Designing a nanobody against a flavin reductase family protein

The target is a flavin reductase family protein from Pseudomonadota: MSLDTRDFRRALGTFATGVTVVTSRGPGGEPLGVTANSFNSVSLDPPLVLFSLDRGAYSLKAFEAAGVFAINILSERQRHLSEGFARSRSDKWRNVAYEVWDTGAPILTDSLASFECLTHSTHDGGDHVIFVGRVQRLRYSEEGLPLLYFRGGYCALGQTE

The starting nanobody, numbered sequentially along its chain, is: QVQLVESGGGSVQPGESLRLSCQASGRSISDDDMAWYRQAPGKQRELVARINFFDGTDYGDSAWGRFTISRDNTRNTVYLQMTSLNVEDTAVYYCNGDEWKSDGPSGLDDYWGRGTQVTVSS

Predicted structure:
């Protein structure tokens, strides 16, 4: 009945993903950000996307209370942002360029795409919380290549066919 | 509760080799991404090498082609084999572990050793 946790993690790792930095605004107006590869589309009408956040994240309560977030899809040149927002450090935002749109959530410059969301709903995901966002505003680049993540490593998009 | 103890540092001459070891206790490293970082005086800490949960490896620019990370899960130990050392490799070398999670490259639960000094001088 019980799954082997190592087998489960290895199986999950076979699903190649992009990488995002999910941003929001804290109760004092401070910027929040966390690296995630759990982004997915949900719906076109209404326009919904999702991500999940580990319940151990110190910023979880702030993300829940904010009621807004933005998803910033990283380009291959933005691995440093992925690594910077993946760690629990007080200097995450040092030297990070961003703008602010309608919600106060940071919109990272030069991202491949950004989705500015109102939090639509949250759901229990076991050791994670699932956030569903209703997209209010977006931006995307017609150029650039994605930062990819596969079997625990960053990789680049190969030749397209 | 997790403890990382680095060893194998010391003083060597340019061109020589050195092998660092990182012994872990309180947690199995087979479940984690393990890495070596280094910090020279007045410089920012930089990644030297990483070996992930899937045994994939990644190297910093200064280490490429000269250093090799490996691990022995049965001994709960991570190694850094350094060859062709030069003066610019002088630094404190730190072992780092980070629990792999399903939400990707998140470092929420990382842990560090206290470091071991490597000095390369003629």
């Amino acid at each position: 009945m019980s799954l082997d946790t190592r087998d489960f993690r290895r199986a999950l790792g076979t699903f190649a993903t992009g990488v995002t930095v999910v941003t929001s605004r804290g109760p004092g107006g401070e910027p929040l950000g966390v690296t995630a590869n759990s982004f997915n589309s949900v719906s076109l009408d209404p326009p919904l996307v999702l991500f999940s956040l580990d319940r151990g994240a110190y910023s979880l309560k702030a993300f829940e209370a904010a009621g807004v977030f933005a998803i910033n899809i990283l380009s291959e040149r933005q691995r440093h942002l992925s690594e910077g927002f993946a760690r629990s450090r007080s200097d995450k935002w040092r030297n990070v360029a961003y703008e602010v749109w309608d919600t106060g959530a940071p919109i990272l410059t030069d991202s491949l795409a950004s989705f500015e969301c109102l939090t639509h709903s949250t759901h229990d995901g076991g050791d994670h919380v699932i956030f569903v966002g209703r997209v209010q505003r977006l931006r995307y680049s017609e150029e650039g290549l994605p930062l990819l993540y596969f079997r625990g490593g960053y990789c680049a998009l190969g030749q397209t066919e | 509760q997790v403890q990382l103890v680095e060893s194998g540092g010391g003083s060597v001459q340019p061109g020589e080799s050195l092998r660092l070891s990182c012994q872990a206790s309180g947690r199995s490293i087979s479940d984690d991404d393990m890495a070596w970082y280094r910090q020279a005086p007045g410089k920012q800490r930089e990644l030297v090498a990483r070996i992930n949960f899937f045994d994939g490896t990644d190297y910093g620019d200064s280490a490429w082609g000269r250093f090799t990370i490996s691990r022995d899960n049965t001994r709960n130990t991570v190694y850094l084999q350094m060859t062709s050392l030069n003066v610019e490799d002088t630094a404190v070398y730190y072992c780092n572990g980070d629990e792999w999670k399903s939400d990707g490259p998140s470092g929420l639960d990382d842990y560090w050793g206290r470091g071991t000094q490597v000095t390369v001088s003629s």

All structures and binding effects here are computed predictions, not experimental measurements.

Problem 1. Binder P105, in CDR3, rests against target T35, Y149 and Y154. Is it true that P105M would leave binding unaffected?

Solution. No, predicted binding drops, and the starting design remains the incumbent. The variant has no reliable modelled pose, but proline's compact ring may both fit against the tyrosines and brace the loop.

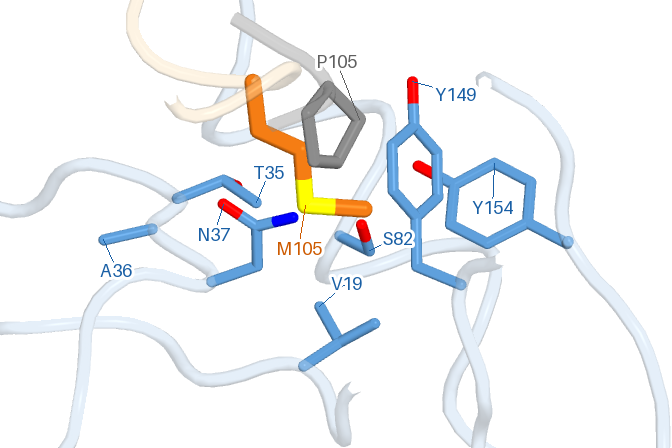
P105M is shown near target T35, Y149 and Y154, with the old side chain gray, the new one orange and target residues blue. Dashes in these pictures mark polar contacts in a single prediction; a bond that most other predictions lack is treated as absent in the text.

Problem 2. Binder F54, in CDR2, lies against target R9, R10, G13, R151 and G152, while binder K101 forms a salt bridge with target D54. Does F54W with K101W represent an improvement?

Solution. No, a predicted regression. The variant's placement is uncertain, and either extra bulk or the lost positive charge could be responsible.

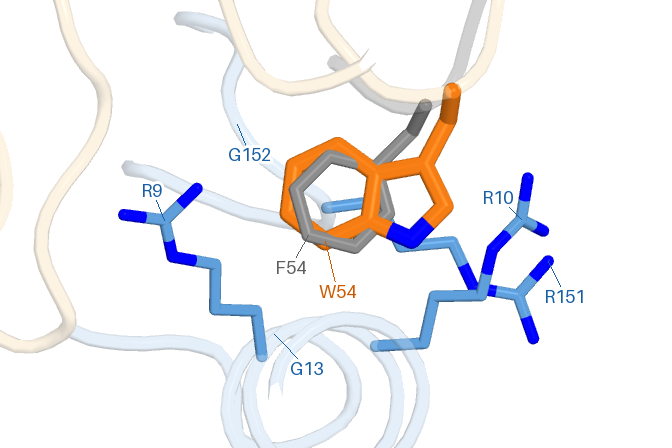
F54W is shown among target R9, R10, G13, R151 and G152.

Problem 3. Take the same positions along with binder L108, which touches target D54 and A57. Is the F54Q, K101N, L108K variant worse at binding than the incumbent?

Solution. Yes, it is predicted to be worse. There is no dependable pose to inspect, and an aromatic ring, a salt bridge partner and a hydrophobic side chain all disappear together.

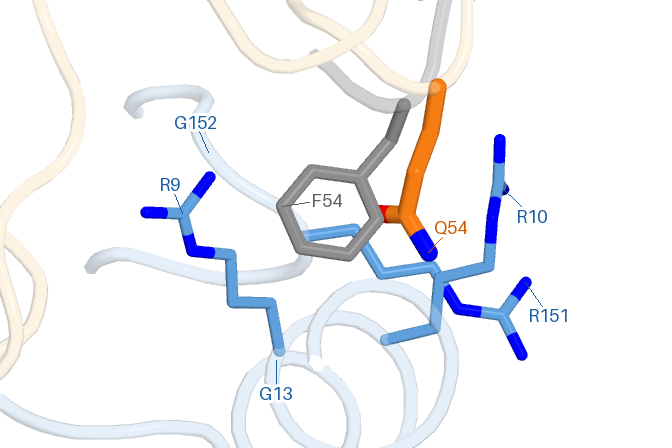
F54Q, laid onto the earlier design's pose, is shown near target R9, R10 and R151.

Problem 4. Next to binder F54, F53 leans on target R6, R9 and R10. Does F53Q with F54I affect binding?

Solution. It seems to: predicted binding weakens. The new contacts are unresolved, but flat rings pack well along arginine side chains, and both rings are gone.

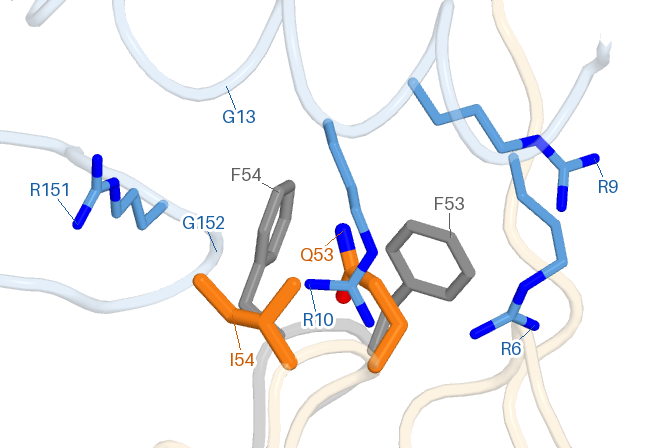
F53Q and F54I, laid onto the earlier design's pose, are shown near target R6, R9, R10 and R151.

Problem 5. Now change only the ring beside target G13 and G152. Would F54I leave binding unaffected?

Solution. No, computed binding drops. The pose is again uncertain, but since isoleucine is also hydrophobic, the site probably depends on phenylalanine's shape.

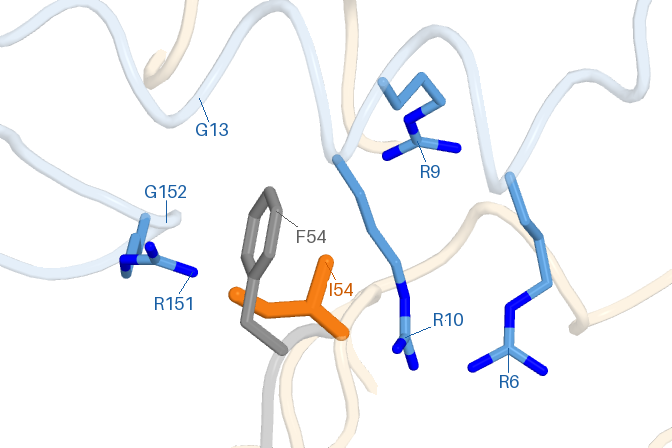
F54I is shown near target R9, R10, G13 and G152.

Problem 6. Binder F53 faces the positively charged target R6, R9 and R10. Is F53E an improvement?

Solution. No, it is a predicted regression, without a trustworthy pose. Opposite charge apparently cannot replace the ring's packing, perhaps because exposed arginines are already well solvated.

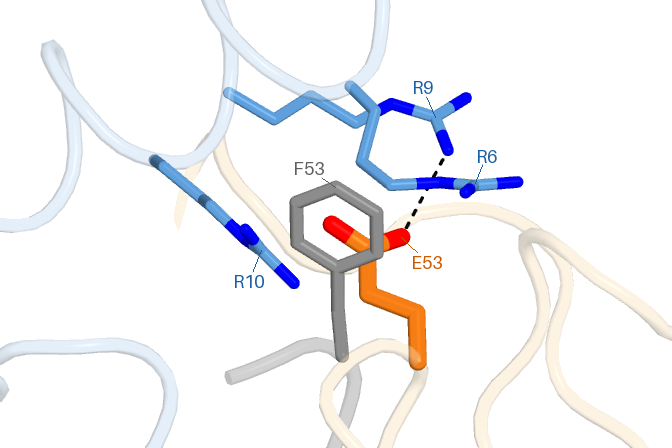
F53E is shown beside target R6, R9 and R10.

Problem 7. Binder N52 hydrogen bonds to the backbone of target R151 and G152, binder E99 pairs with target R9, and binder S106 grazes target A86. Is the N52L, E99W, S106W variant worse than the incumbent?

Solution. Yes, its modelled binding is worse, and it cannot be placed reliably. Lost polar interactions or crowding by the tryptophans could each contribute.

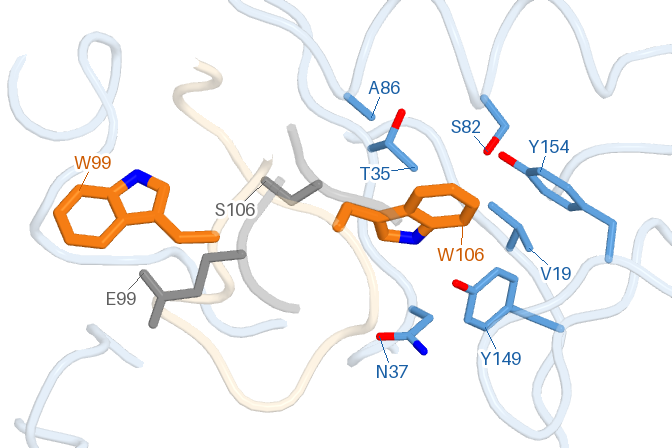
S106W and E99W are shown with target N37, A86, Y149 and Y154.

Problem 8. Binder D31 forms a salt bridge with target R6 and a backbone hydrogen bond to target R9, which binder W100 also contacts. Does D31Q with W100M affect binding?

Solution. It doesn't appear to in the prediction, so the incumbent stays. Binder Q31 lies against target R6 and keeps the backbone bond, while M100 only brushes target R9 and R87. Binder S102 gains a backbone bond to target R9, so losses may be offset elsewhere.

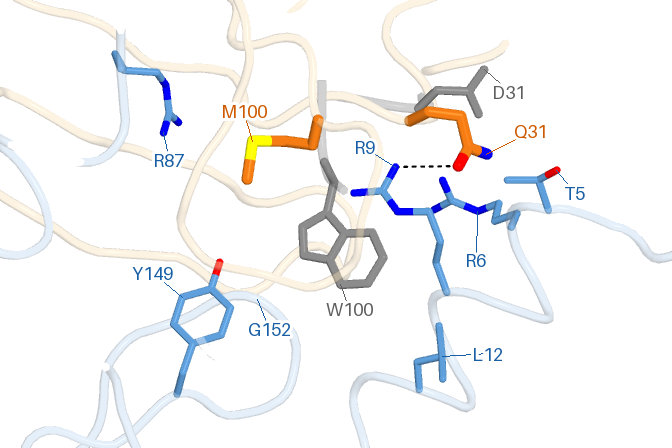
D31Q and W100M are shown near target R6, R9 and R87.

Problem 9. Binder D58 pairs with target R79 but sits near acidic E83. Binder D103 bonds to the target's N37 backbone and H128 but sits near acidic D54. Is it true that D58E with D103S would leave binding unaffected?

Solution. No, predicted binding rises, and both edits enter the incumbent. Binder E58 has the same partners as before. S103 keeps the hydrogen bonds while removing a negative charge beside target D54, and binder D31 gains a salt bridge to target R9. Relief of repulsion is plausible, though neither edit is tested alone.

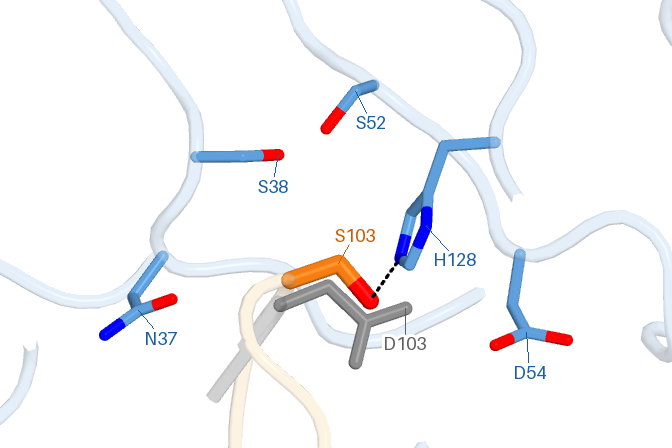
D103S is shown near target N37, D54 and H128.

Problem 10. Binder F53 still meets target R6, R9 and R10, and binder P105 meets target T35 and Y149. Does F53E with P105V represent an improvement?

Solution. No, a large predicted regression. No reliable pose emerges, but the result agrees with the earlier losses on replacing either ring.

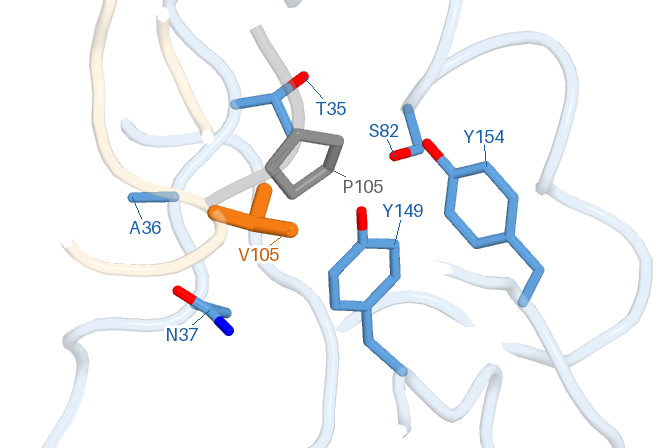
P105V is shown near target T35, Y149 and Y154.

Problem 11. Binder G107 bonds backbone to backbone with target A86. Is G107R worse at binding than the incumbent?

Solution. No, it is predicted to be better and is carried forward. R107 keeps that bond, lies along target R87 and hydrogen bonds to target Y149. Binder D98 gains a salt bridge to target R87, while binder E99 and K101 lose theirs. The long side chain probably helps by reaching surface that glycine cannot.

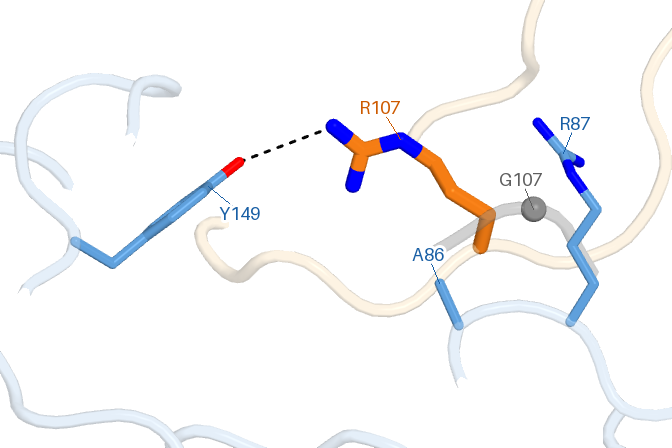
G107R is shown with target A86, R87 and Y149.

Problem 12. Binder F54 still spans target R9, R10, G13, R151 and G152. Does F54M affect binding?

Solution. It seems to: computed binding weakens. M54 reaches only target R10 and R151, and binder F53 loses its packing against target R6. A flexible chain appears to cover this patch less well than a flat ring.

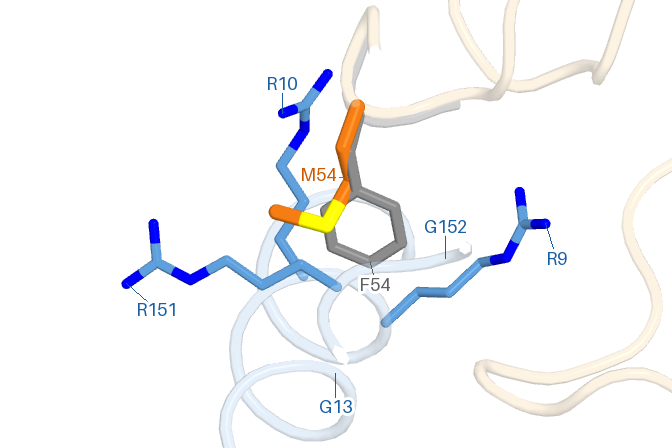
F54M is shown among target R9, R10, G13, R151 and G152.

Problem 13. Binder D98 pairs with target R87, the backbone of binder G104 bonds to target Y149, and binder R107 contacts target A86, R87 and Y149. Would D98I, G104F and R107G together leave binding unaffected?

Solution. No, predicted binding drops. I98 hardly reaches target R87, F104 settles against target N37, and G107 retains only its backbone bond. Binder P105 loses contact with target T35 and N37. Removing the arginine and disturbing the proline are both plausible causes.

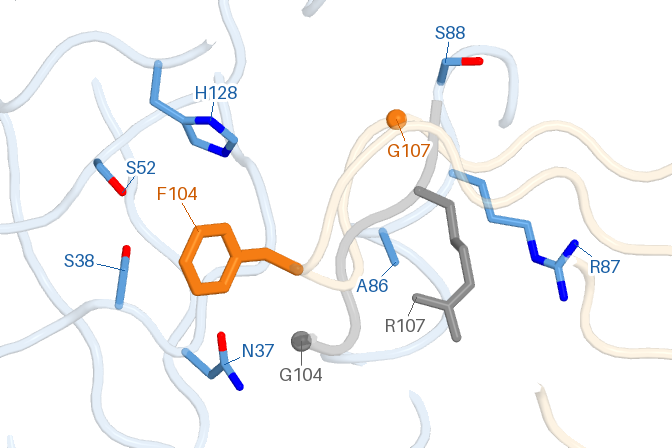
G104F and R107G are shown near target N37, A86 and R87.

Problem 14. Binder S103 now touches target L12. Is S103F an improvement?

Solution. No, predicted binding is neither better nor worse, and the incumbent stays. F103 also touches target L12, while binder R107 loses its bond to target Y149, possibly cancelling any hydrophobic gain.

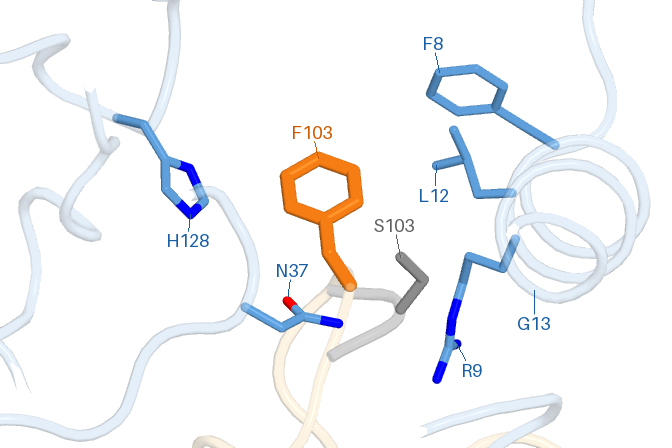
S103F is shown near target F8, L12, N37 and H128.

Problem 15. Binder N52 sits against target G152 and bonds to the backbone there and at R151. Is N52D worse than the incumbent?

Solution. Yes, it is predicted to be far worse. D52 loses those bonds and only skims target G152, and binder F54 loses contact with target G13. Asparagine's amide can donate hydrogen bonds to backbone carbonyls and charged aspartate cannot, which likely explains the cost.

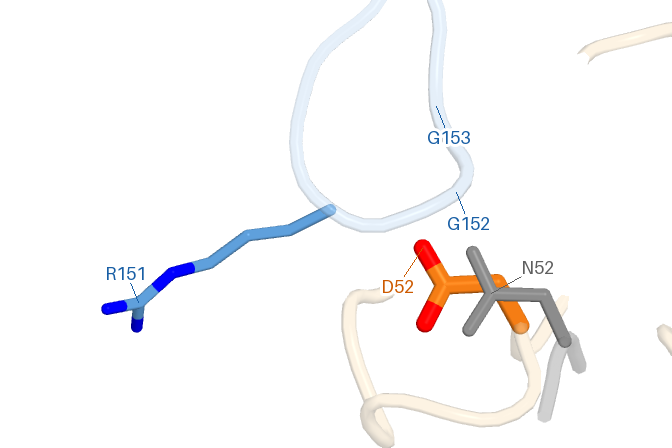
N52D is shown beside target R151, G152 and G153.

Problem 16. Binder D98 forms a salt bridge with target R87, binder D110 rests against that arginine, and binder S103 touches target L12. Do D98I, S103F and D110E together affect binding?

Solution. They seem to: predicted binding improves, and this variant becomes the incumbent. I98 makes only glancing contact with target R87, E110 takes over the salt bridge, and F103 nestles against target F8 and L12. Glutamate's longer reach and the ring's broader packing may cooperate. S103F alone is neutral in the prediction, and no single edit can take the credit.

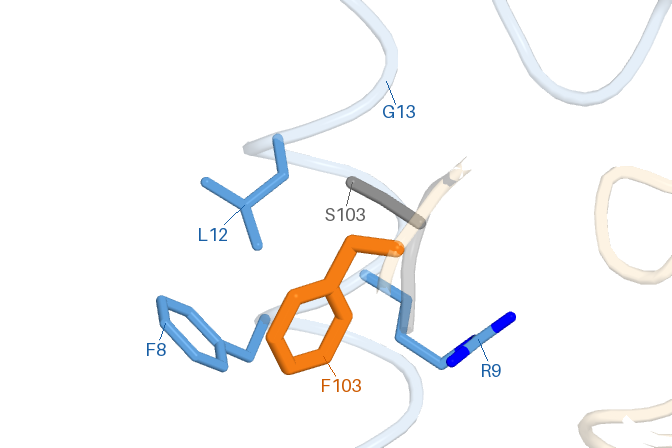
S103F is shown with target F8, R9, L12 and G13.

The best design overall carries D58E, D98I, D103F, G107R and D110E relative to the start: QVQLVESGGGSVQPGESLRLSCQASGRSISDDDMAWYRQAPGKQRELVARINFFDGTEYGDSAWGRFTISRDNTRNTVYLQMTSLNVEDTAVYYCNGIEWKSFGPSRLDEYWGRGTQVTVSS

It is predicted to bind far better than the starting design, with moderate confidence in its modelled interface.

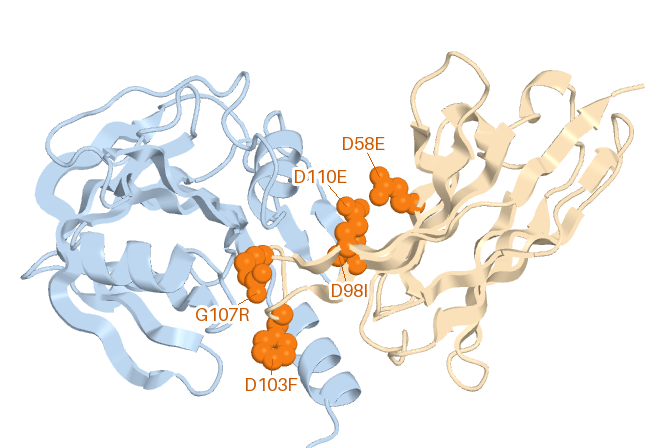
The final complex is shown with the target pale blue, the binder pale orange and the side chains that differ from the start as orange spheres.

What does this target want from a binder? In CDR2, the predictions favor a hydrogen bond donor, N52, against the target backbone at G152, and phenylalanines at 53 and 54 against the arginine-rich surface around target R9, R10 and R151. They disfavor an acid at binder position 52 or 53 despite the nearby positive charge, and every variant replacing F54 fares worse.

In CDR3, the predictions favor keeping P105 against target Y149 and Y154 and placing arginine at 107. That arginine's partners are less certain, since in the final model it pairs with target D54 and lies against target V34 and A57. With support only from combined edits, they also favor an uncharged residue at binder position 103, near target L12, and glutamates at 58 and 110 facing target R79 and R87. Acids appear useful where they can form a salt bridge, and are best avoided where they would replace a packed ring or a hydrogen bond donor.